# Tuning a minibinder against a HAT dimerisation domain protein

Target, a HAT C-terminal dimerisation domain-containing protein (possibly just one domain of it): MTVNEYIQQKFQTFGIQLSEADLLDMYLNAKVSRGDEMNEGYYSRVSVAIAKFIPSLLLRATSISESGFSMSWNIQGIKDYYSLLCKQYGLKDELSNKPKVTFL

Starting binder, 91 residues: SPKRQMLKWFSNAATNILELAEIAEAKGDEEIAKFARRLGKDNKKRYQKLADKAGDSSEAFKAAYALIEVIDTMDLKKMRKAVDDLKEALN

Backbone model:
């Protein structure tokens, strides 16, 4: 399985279609090429790149959700995946800004 | 073809869900198991609607319906078989 196929497979689980520009950002961050074969040494770098990309993607999704975009994207699913990746790789969870709903 | 592309998307989503389910079992991680089951339910709904709309009875769509029936069960043997069967039918 190539790096390209691996990344696309992850996002397709949530109904998300990535542009080539989106994919390129993750390749550059992980220091891999789209055609590289996934292996144990690549797994963590690619997973970290996916995790670092998700906040910017969700910023776009929030802007589009008012136009009905959320019908095709599993927003909560991708947020939960991001949280799991952050926990696994020791990354700062930039989306866990404490919910403010407790003041209702 | 739009129909083939849709089945490739389902195959890819199901492969990821199966991977998460396998990790959950290997680690005994209930949080990952709940996540994999929820993704299975979400994708079952999505692809049930898409497959019904396609109205196709080919062997690839039969394999897709078999995957729909098991993708939310966390039954790793049945899920793996159904994923492999769909991938083979798309080959």
């Amino acid at each position: 399985m190539t790096v390209n196929e691996y990344i696309q497979q992850k996002f397709q689980t949530f109904g998300i279609q990535l542009s080539e520009a989106d994919l390129l950002d993750m390749y550059l961050n992980a220091k891999v090429s789209r055609g590289d074969e996934m292996n144990e040494g690549y797994y963590s770098r690619v997973s970290v790149a996916i995790a670092k990309f998700i906040p910017s993607l969700l910023l776009r999704a929030t802007s589009i959700s008012e136009s009905g975009f959320s019908m095709s994207w599993n927003i909560q699913g991708i947020k939960d995946y991001y949280s799991l990746l952050c926990k696994q790789y020791g990354l700062k969870d930039e989306l866990s800004n404490k919910p403010k709903v407790t003041f209702l | 073809s739009p129909k083939r592309q849709m089945l490739k998307w389902f195959s890819n989503a199901a492969t990821n869900i199966l991977e998460l389910a396998e990790i959950a079992e290997a680690k005994g991680d209930e949080e990952i198991a709940k996540f994999a089951r929820r993704l299975g339910k979400d994708n079952k709904k999505r692809y049930q609607k898409l497959a019904d709309k396609a109205g196709d009875s080919s062997e690839a769509f039969k394999a897709a319906y078999a995957l729909i029936e098991v993708i939310d069960t966390m039954d790793l043997k049945k899920m793996r078989k159904a994923v492999d069967d769909l991938k083979e039918a798309l080959n």

The site spans two helical stretches of the target, Q9 to F14 and G77 to K87, plus nearby loop residues such as S72 and N74. The binder faces it with helices 1 and 2. All structures and binding outcomes here are computer predictions, not measurements. Each mutant is made from the best design so far and compared with it.

## Contacts around the target's T13 and F14

Binder I17, in helix 1, rests against target T13. Does I17R raise predicted binding?

It doesn't; binding is flat, and the starting design stays. Arginine finds no lasting partner, and binder N43 loses its hydrogen bond to the target's T13 backbone. New contacts from binder Q5 and W9 may compensate.

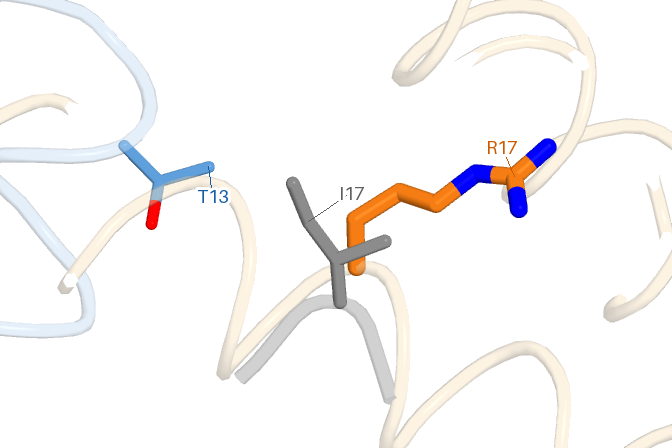
I17R beside target T13, with the old side chain in gray, the new one in orange and target residues in blue. These views use one predicted model apiece and draw its polar contacts as dashes; the text counts only contacts that most of the models share.

Binder W9 lies against target Q12, and binder R46 hydrogen-bonds to the backbone of target S72. Will W9S + R46Y let the binder engage more strongly?

No, far less strongly in the prediction. The mutant has no reliable docked position. Losing tryptophan's broad surface or arginine's long reach to the backbone could be responsible.

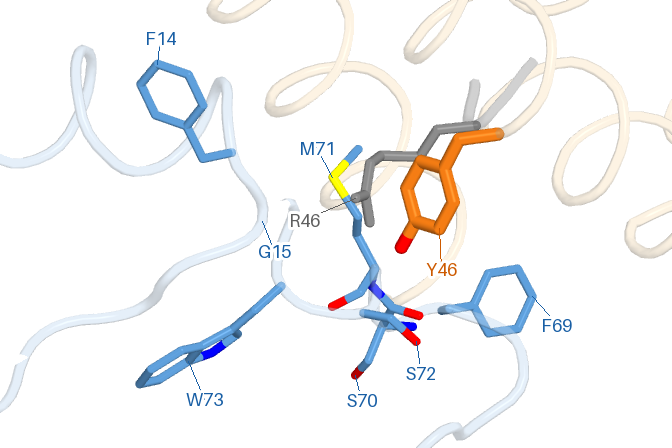
R46Y near target F69, S70, M71, S72 and W73.

Binder F35 nestles among target F14, G77, D80, Y81 and L84, while binder R46 reaches target S72. Does F35Y + R46K send predicted binding up, down or leave it flat?

Down, by a lot, and the placement becomes uncertain. Tyrosine may force a hydroxyl into a snug, largely nonpolar pocket, while lysine lacks arginine's spread of hydrogen-bond donors. Both mutants lacking R46 fare badly, but neither changes it alone.

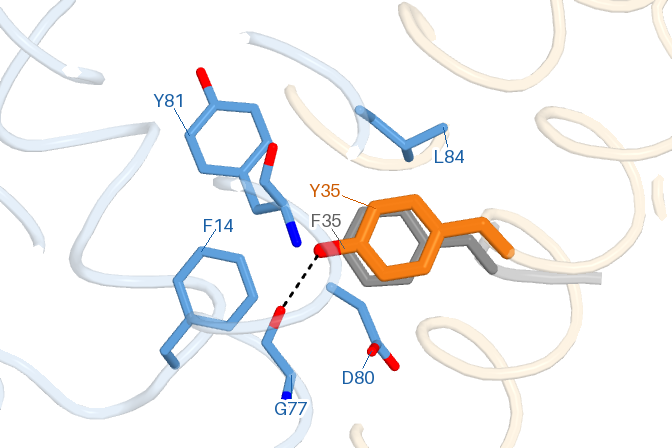
F35Y among target F14, G77, D80, Y81 and L84.

Binder I23 and K27, in helix 1, make no lasting contact with the target. Is I23A + K27A likely to strengthen, weaken or preserve binding?

Preserve it, by this estimate. The alanines make no contact either, so these side chains seem dispensable for the interface. The starting design remains the best so far.

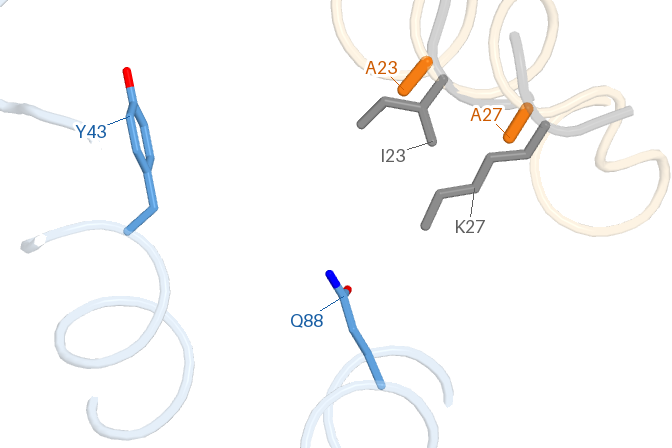
I23A and K27A, shown with target Y43 and Q88.

## Helix 2 and its helix 1 neighbours

Binder L39, in helix 2, leans on target T13 and F14. Does L39Q raise predicted binding?

It does, and this becomes the best design so far. Glutamine keeps both contacts and adds a hydrogen bond to target N74, although binder W9 and N16 lose some packing. An amide may suit this boundary between nonpolar and polar surface better than leucine does.

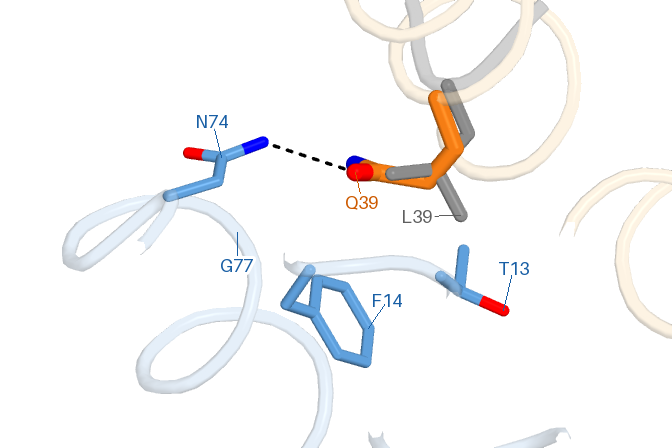
L39Q with target T13, F14, N74 and G77.

Binder I17 touches target T13, and binder N43 hydrogen-bonds to that residue's backbone. Will I17S + N43S make the binder hold on more strongly?

No, the prediction is much weaker, with no dependable binding arrangement. Two short serines may leave T13 poorly covered. I17R gave up the isoleucine contact harmlessly, which casts some suspicion on N43S, but that mutant also lost the N43 bond, so the cause stays open.

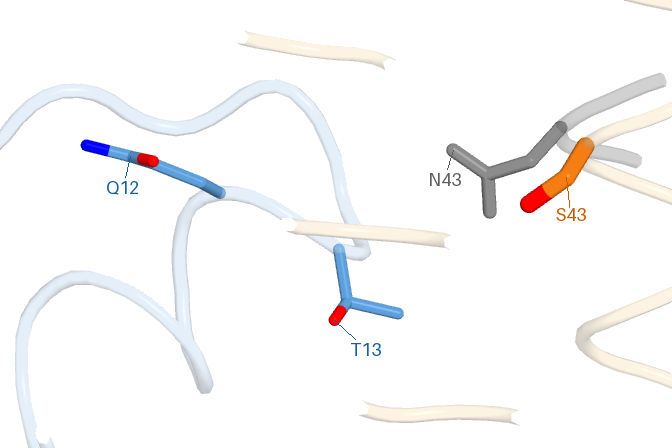
N43S beside target Q12 and T13.

Binder D42, in helix 2, sits against target N74 and hydrogen-bonds to it. With D42E, is predicted binding up, down or flat?

Flat, so D42 stays. The longer glutamate only grazes N74, suggesting that this hydrogen bond contributes little.

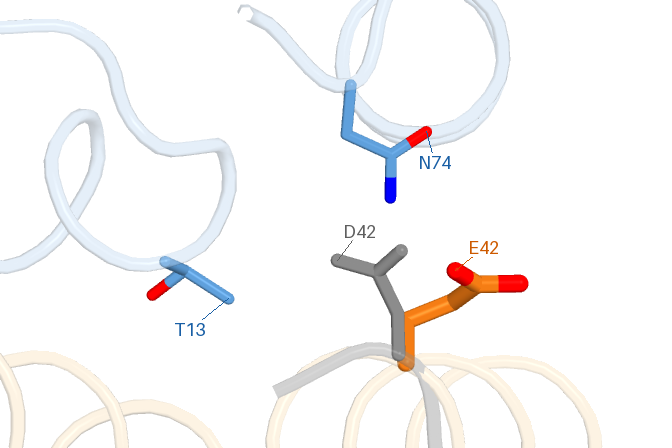
D42E with target T13 and N74.

Binder A13 lightly brushes target Q9, Q12 and T13, and binder D42 bonds to target N74. What is the best estimate for A13Y + D42T: stronger, weaker or unchanged binding?

Much weaker, by this estimate, and the binder has no convincing placement. A tyrosine ring probably cannot fit where alanine approaches the target helix so closely. The tolerance of D42E also points toward A13Y, though threonine's poor fit in helices may contribute.

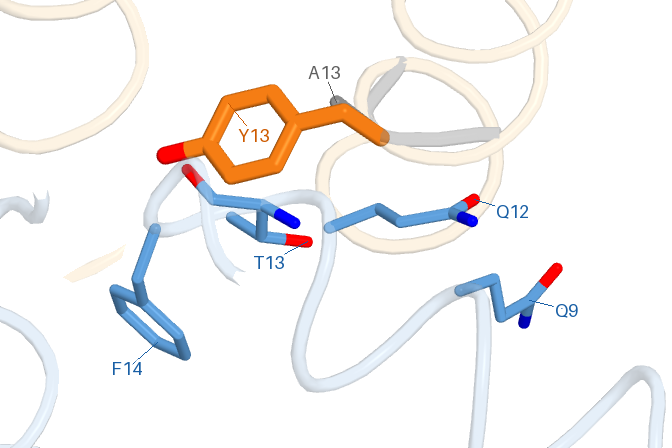
A13Y, laid onto the earlier design's pose, with target Q9, Q12, T13 and F14.

Binder Q39 contacts target T13 and F14 and hydrogen-bonds to target N74. Does Q39V improve predicted binding?

It doesn't; binding is about level, and Q39 stays. Valine keeps only the F14 contact. The N74 bond therefore cannot be the whole explanation for glutamine's advantage over leucine, and the contacts leave the rest unexplained.

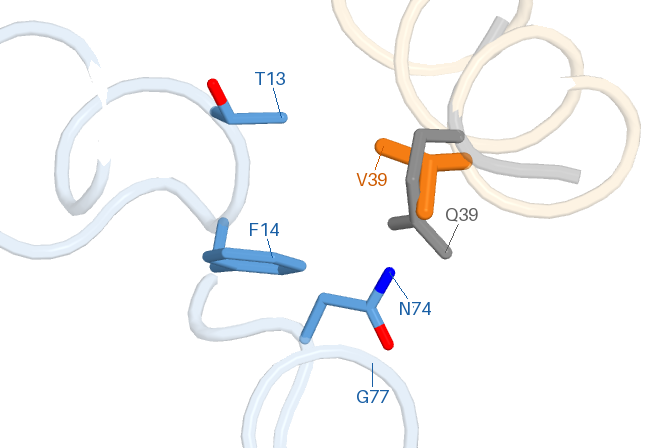
Q39V with target T13, F14, N74 and G77.

Binder R38, in helix 2, forms a salt bridge with target D80. Will R38W let the binder engage more strongly?

No, far less strongly, according to the prediction. Tryptophan does lie against target Q76, G77 and D80, but it cannot pair with the aspartate's charge. Since this is the only mutation, the loss belongs to it, and this polar edge probably prefers a flexible positive side chain to a bulky ring.

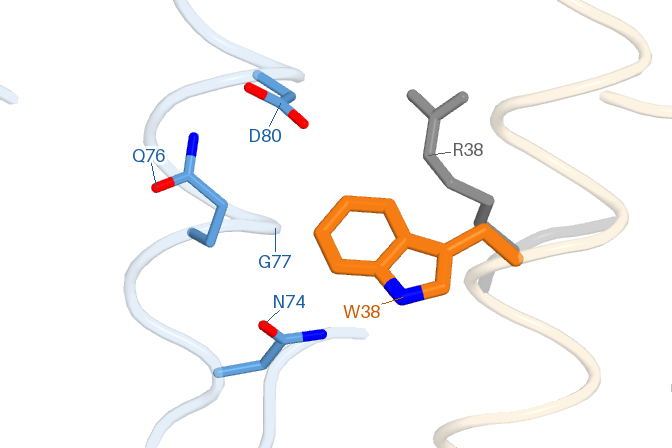
R38W with target N74, Q76, G77 and D80.

## Helix 1 and the rim of the site

Binder W9 now lies against target Q17, E66 and M71. Binder N16 touches target Q9 and K10 and hydrogen-bonds to K10 and T13. Does W9Q + N16F move predicted binding up, down or nowhere?

Up, and both mutations are carried forward. Binder Q9 hydrogen-bonds to target E66, while binder F16 spreads across target Q9, K10, T13, F14 and Y81. Binder Q39 loses its hold on target T13 and N74. Burying a ring against the target's aromatic residues plausibly outweighs the lost hydrogen bonds, but the two mutations are not tested separately.

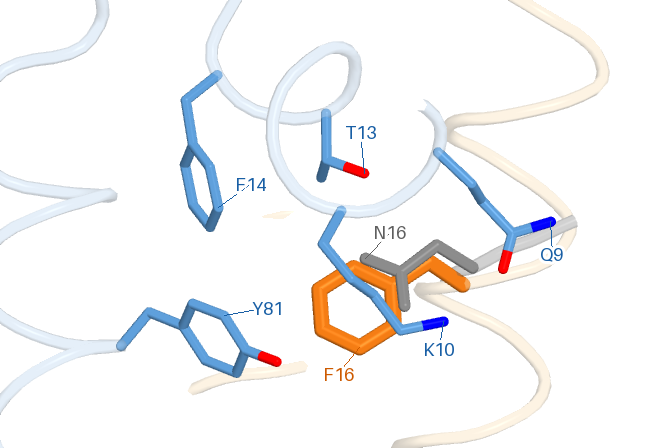
N16F with target Q9, K10, T13, F14 and Y81.

Binder L50, further along helix 2, touches target F69. Should L50M be expected to strengthen, weaken or preserve binding?

Preserve it, by this estimate, and L50 stays. Methionine makes no persistent contact, while binder Q39 and D42 pick up contacts with target N74. The F69 contact looks peripheral.

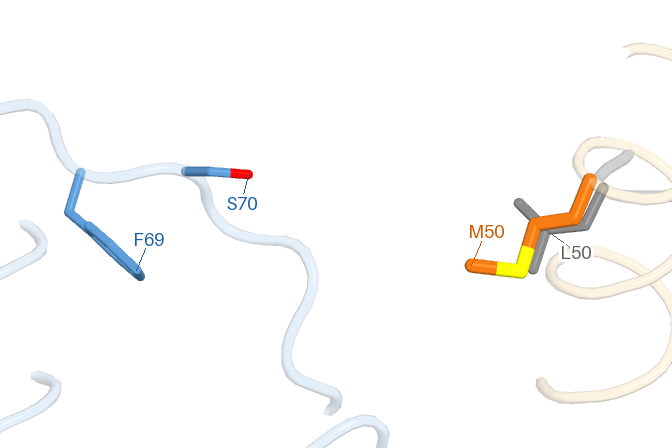
L50M near target F69 and S70.

Binder E19 forms a salt bridge with target K10. Binder E31 forms another with target K87 and also touches target L84. Does E19R + E31I raise predicted binding?

It doesn't; it lowers it sharply. Neither new residue keeps in touch with the target. Two charge pairs disappear, and arginine brings a positive charge near K10. That is a likely explanation, though each mutation's share is unknown.

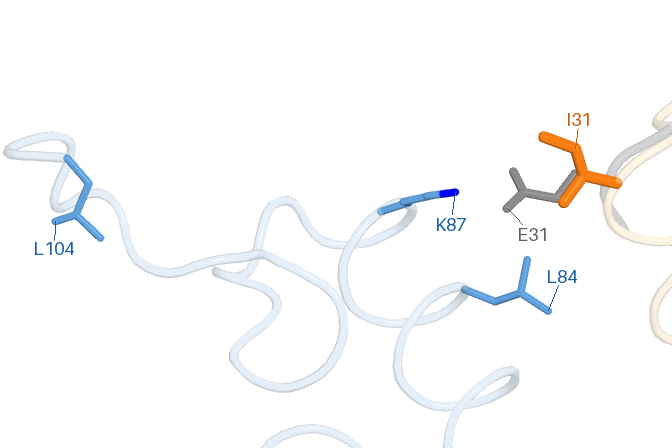
E31I with target L84, K87 and L104.

Binder Q9 hydrogen-bonds to target E66, and binder I23 has no regular partner on the target. Will Q9E + I23E give stronger engagement?

Yes, stronger in the prediction, making this the best design so far. Binder E9 rests on target Q12 instead of bonding to E66, and binder E23 makes no lasting contact. The contacts do not explain the gain. Added negative charge might complement the target's lysines from a distance, but neither mutation can take the credit alone.

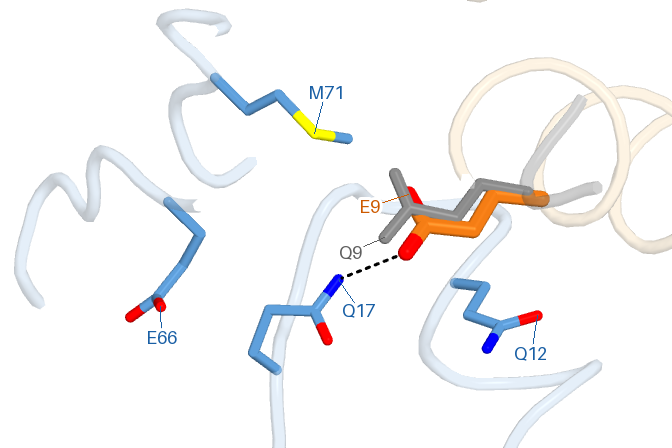
Q9E with target Q12, Q17, E66 and M71.

## The periphery and the centre

Binder P2, at the start of helix 1, and binder L50 now make no consistent contact with the target. For P2Y + L50F, is predicted binding up, down or flat?

Flat, so neither is kept. Neither ring settles on the target, and binder E31 loses some packing against target K87. Aromatic bulk seems to add little this far from the centre.

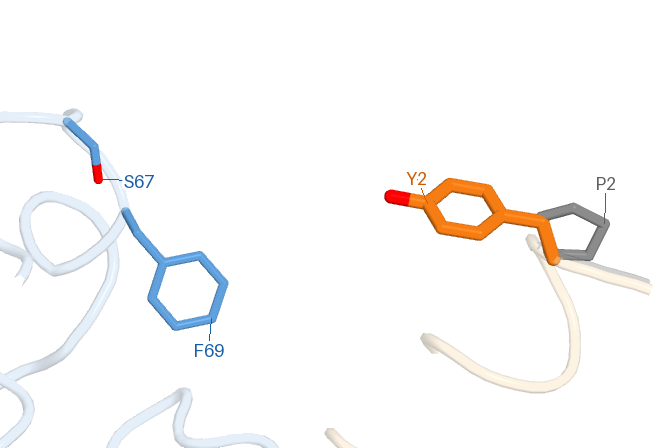
P2Y near target S67 and F69.

Binder F16 covers target Q9, K10, T13, F14 and Y81, and binder I17 touches target T13. By best estimate, does F16H + I17P strengthen, weaken or preserve binding?

It greatly weakens predicted binding, leaving no trustworthy docked structure. Histidine is smaller and more polar than phenylalanine. Proline lacks the backbone NH that a helix needs and may distort helix 1, so the result says little about histidine alone.

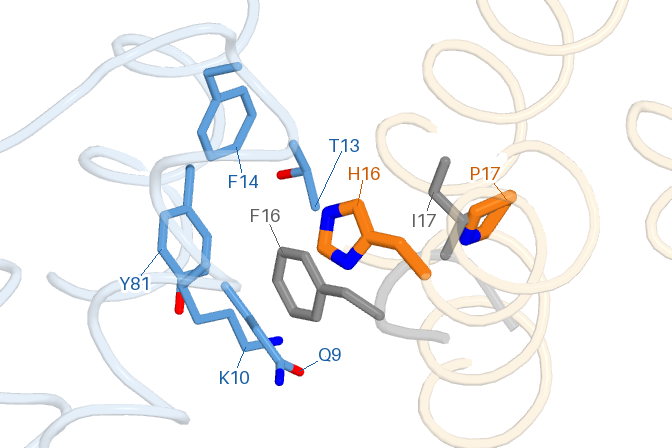
F16H and I17P with target Q9, K10, T13, F14 and Y81.

Binder D42 hydrogen-bonds to target N74, while binder A54 has no sustained contact. Does D42S + A54S raise predicted binding?

It doesn't; binding is essentially unchanged, and neither mutation is kept. Binder S42 maintains the N74 bond and S54 stays clear of the target. Binder R38 regains its salt bridge to target D80, which had lapsed in the best design so far. Position 42 apparently needs no negative charge.

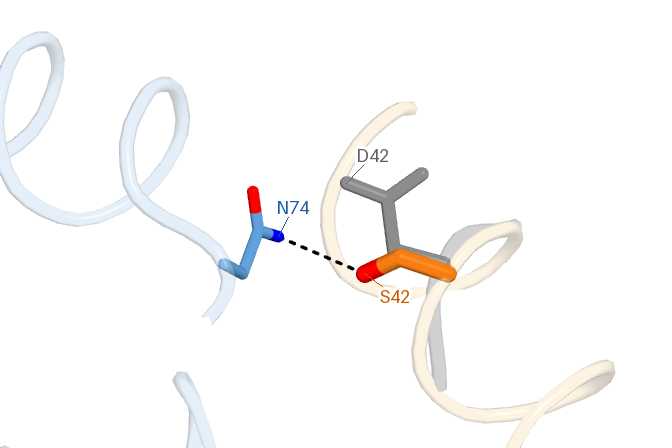
D42S beside target N74.

## What the target favors

The best design overall carries W9E + N16F + I23E + L39Q. It is predicted to bind far better than the starting design, and its interface is modelled with confidence.

Its sequence: SPKRQMLKEFSNAATFILELAEEAEAKGDEEIAKFARRQGKDNKKRYQKLADKAGDSSEAFKAAYALIEVIDTMDLKKMRKAVDDLKEALN

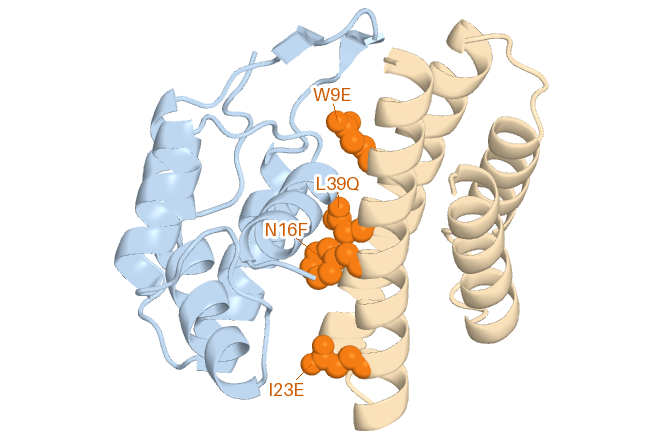
The final complex, with the target in pale blue, the binder in pale orange and side chains that differ from the start as orange spheres.

The predictions favor an aromatic centre, with binder F16 and F35 both against target F14 and Y81, and F35 also reaching target L84. Nearby, they favor a small residue at binder position 13, and glutamine or valine over leucine at 39.

Around that centre, they favor matched charges: binder E19 facing target K10, and E31 facing K87. Arginine does far better than tryptophan at binder position 38, near target D80, although that salt bridge is not steady in the final model. Binder N43 and R46 bond to the target backbone at T13 and S72 and seem worth keeping. Glutamates at binder positions 9 and 23 help as a pair, for unclear reasons.

Binder position 42 accepts aspartate, glutamate or serine, and the changes tried at 2, 27, 50 and 54 make little predicted difference. The clearest thing to avoid is tryptophan at 38. Evidence from paired mutations also argues against bulk at 13, a hydroxyl on the ring at 35, proline within helix 1, and removing the glutamates that face the target's lysines.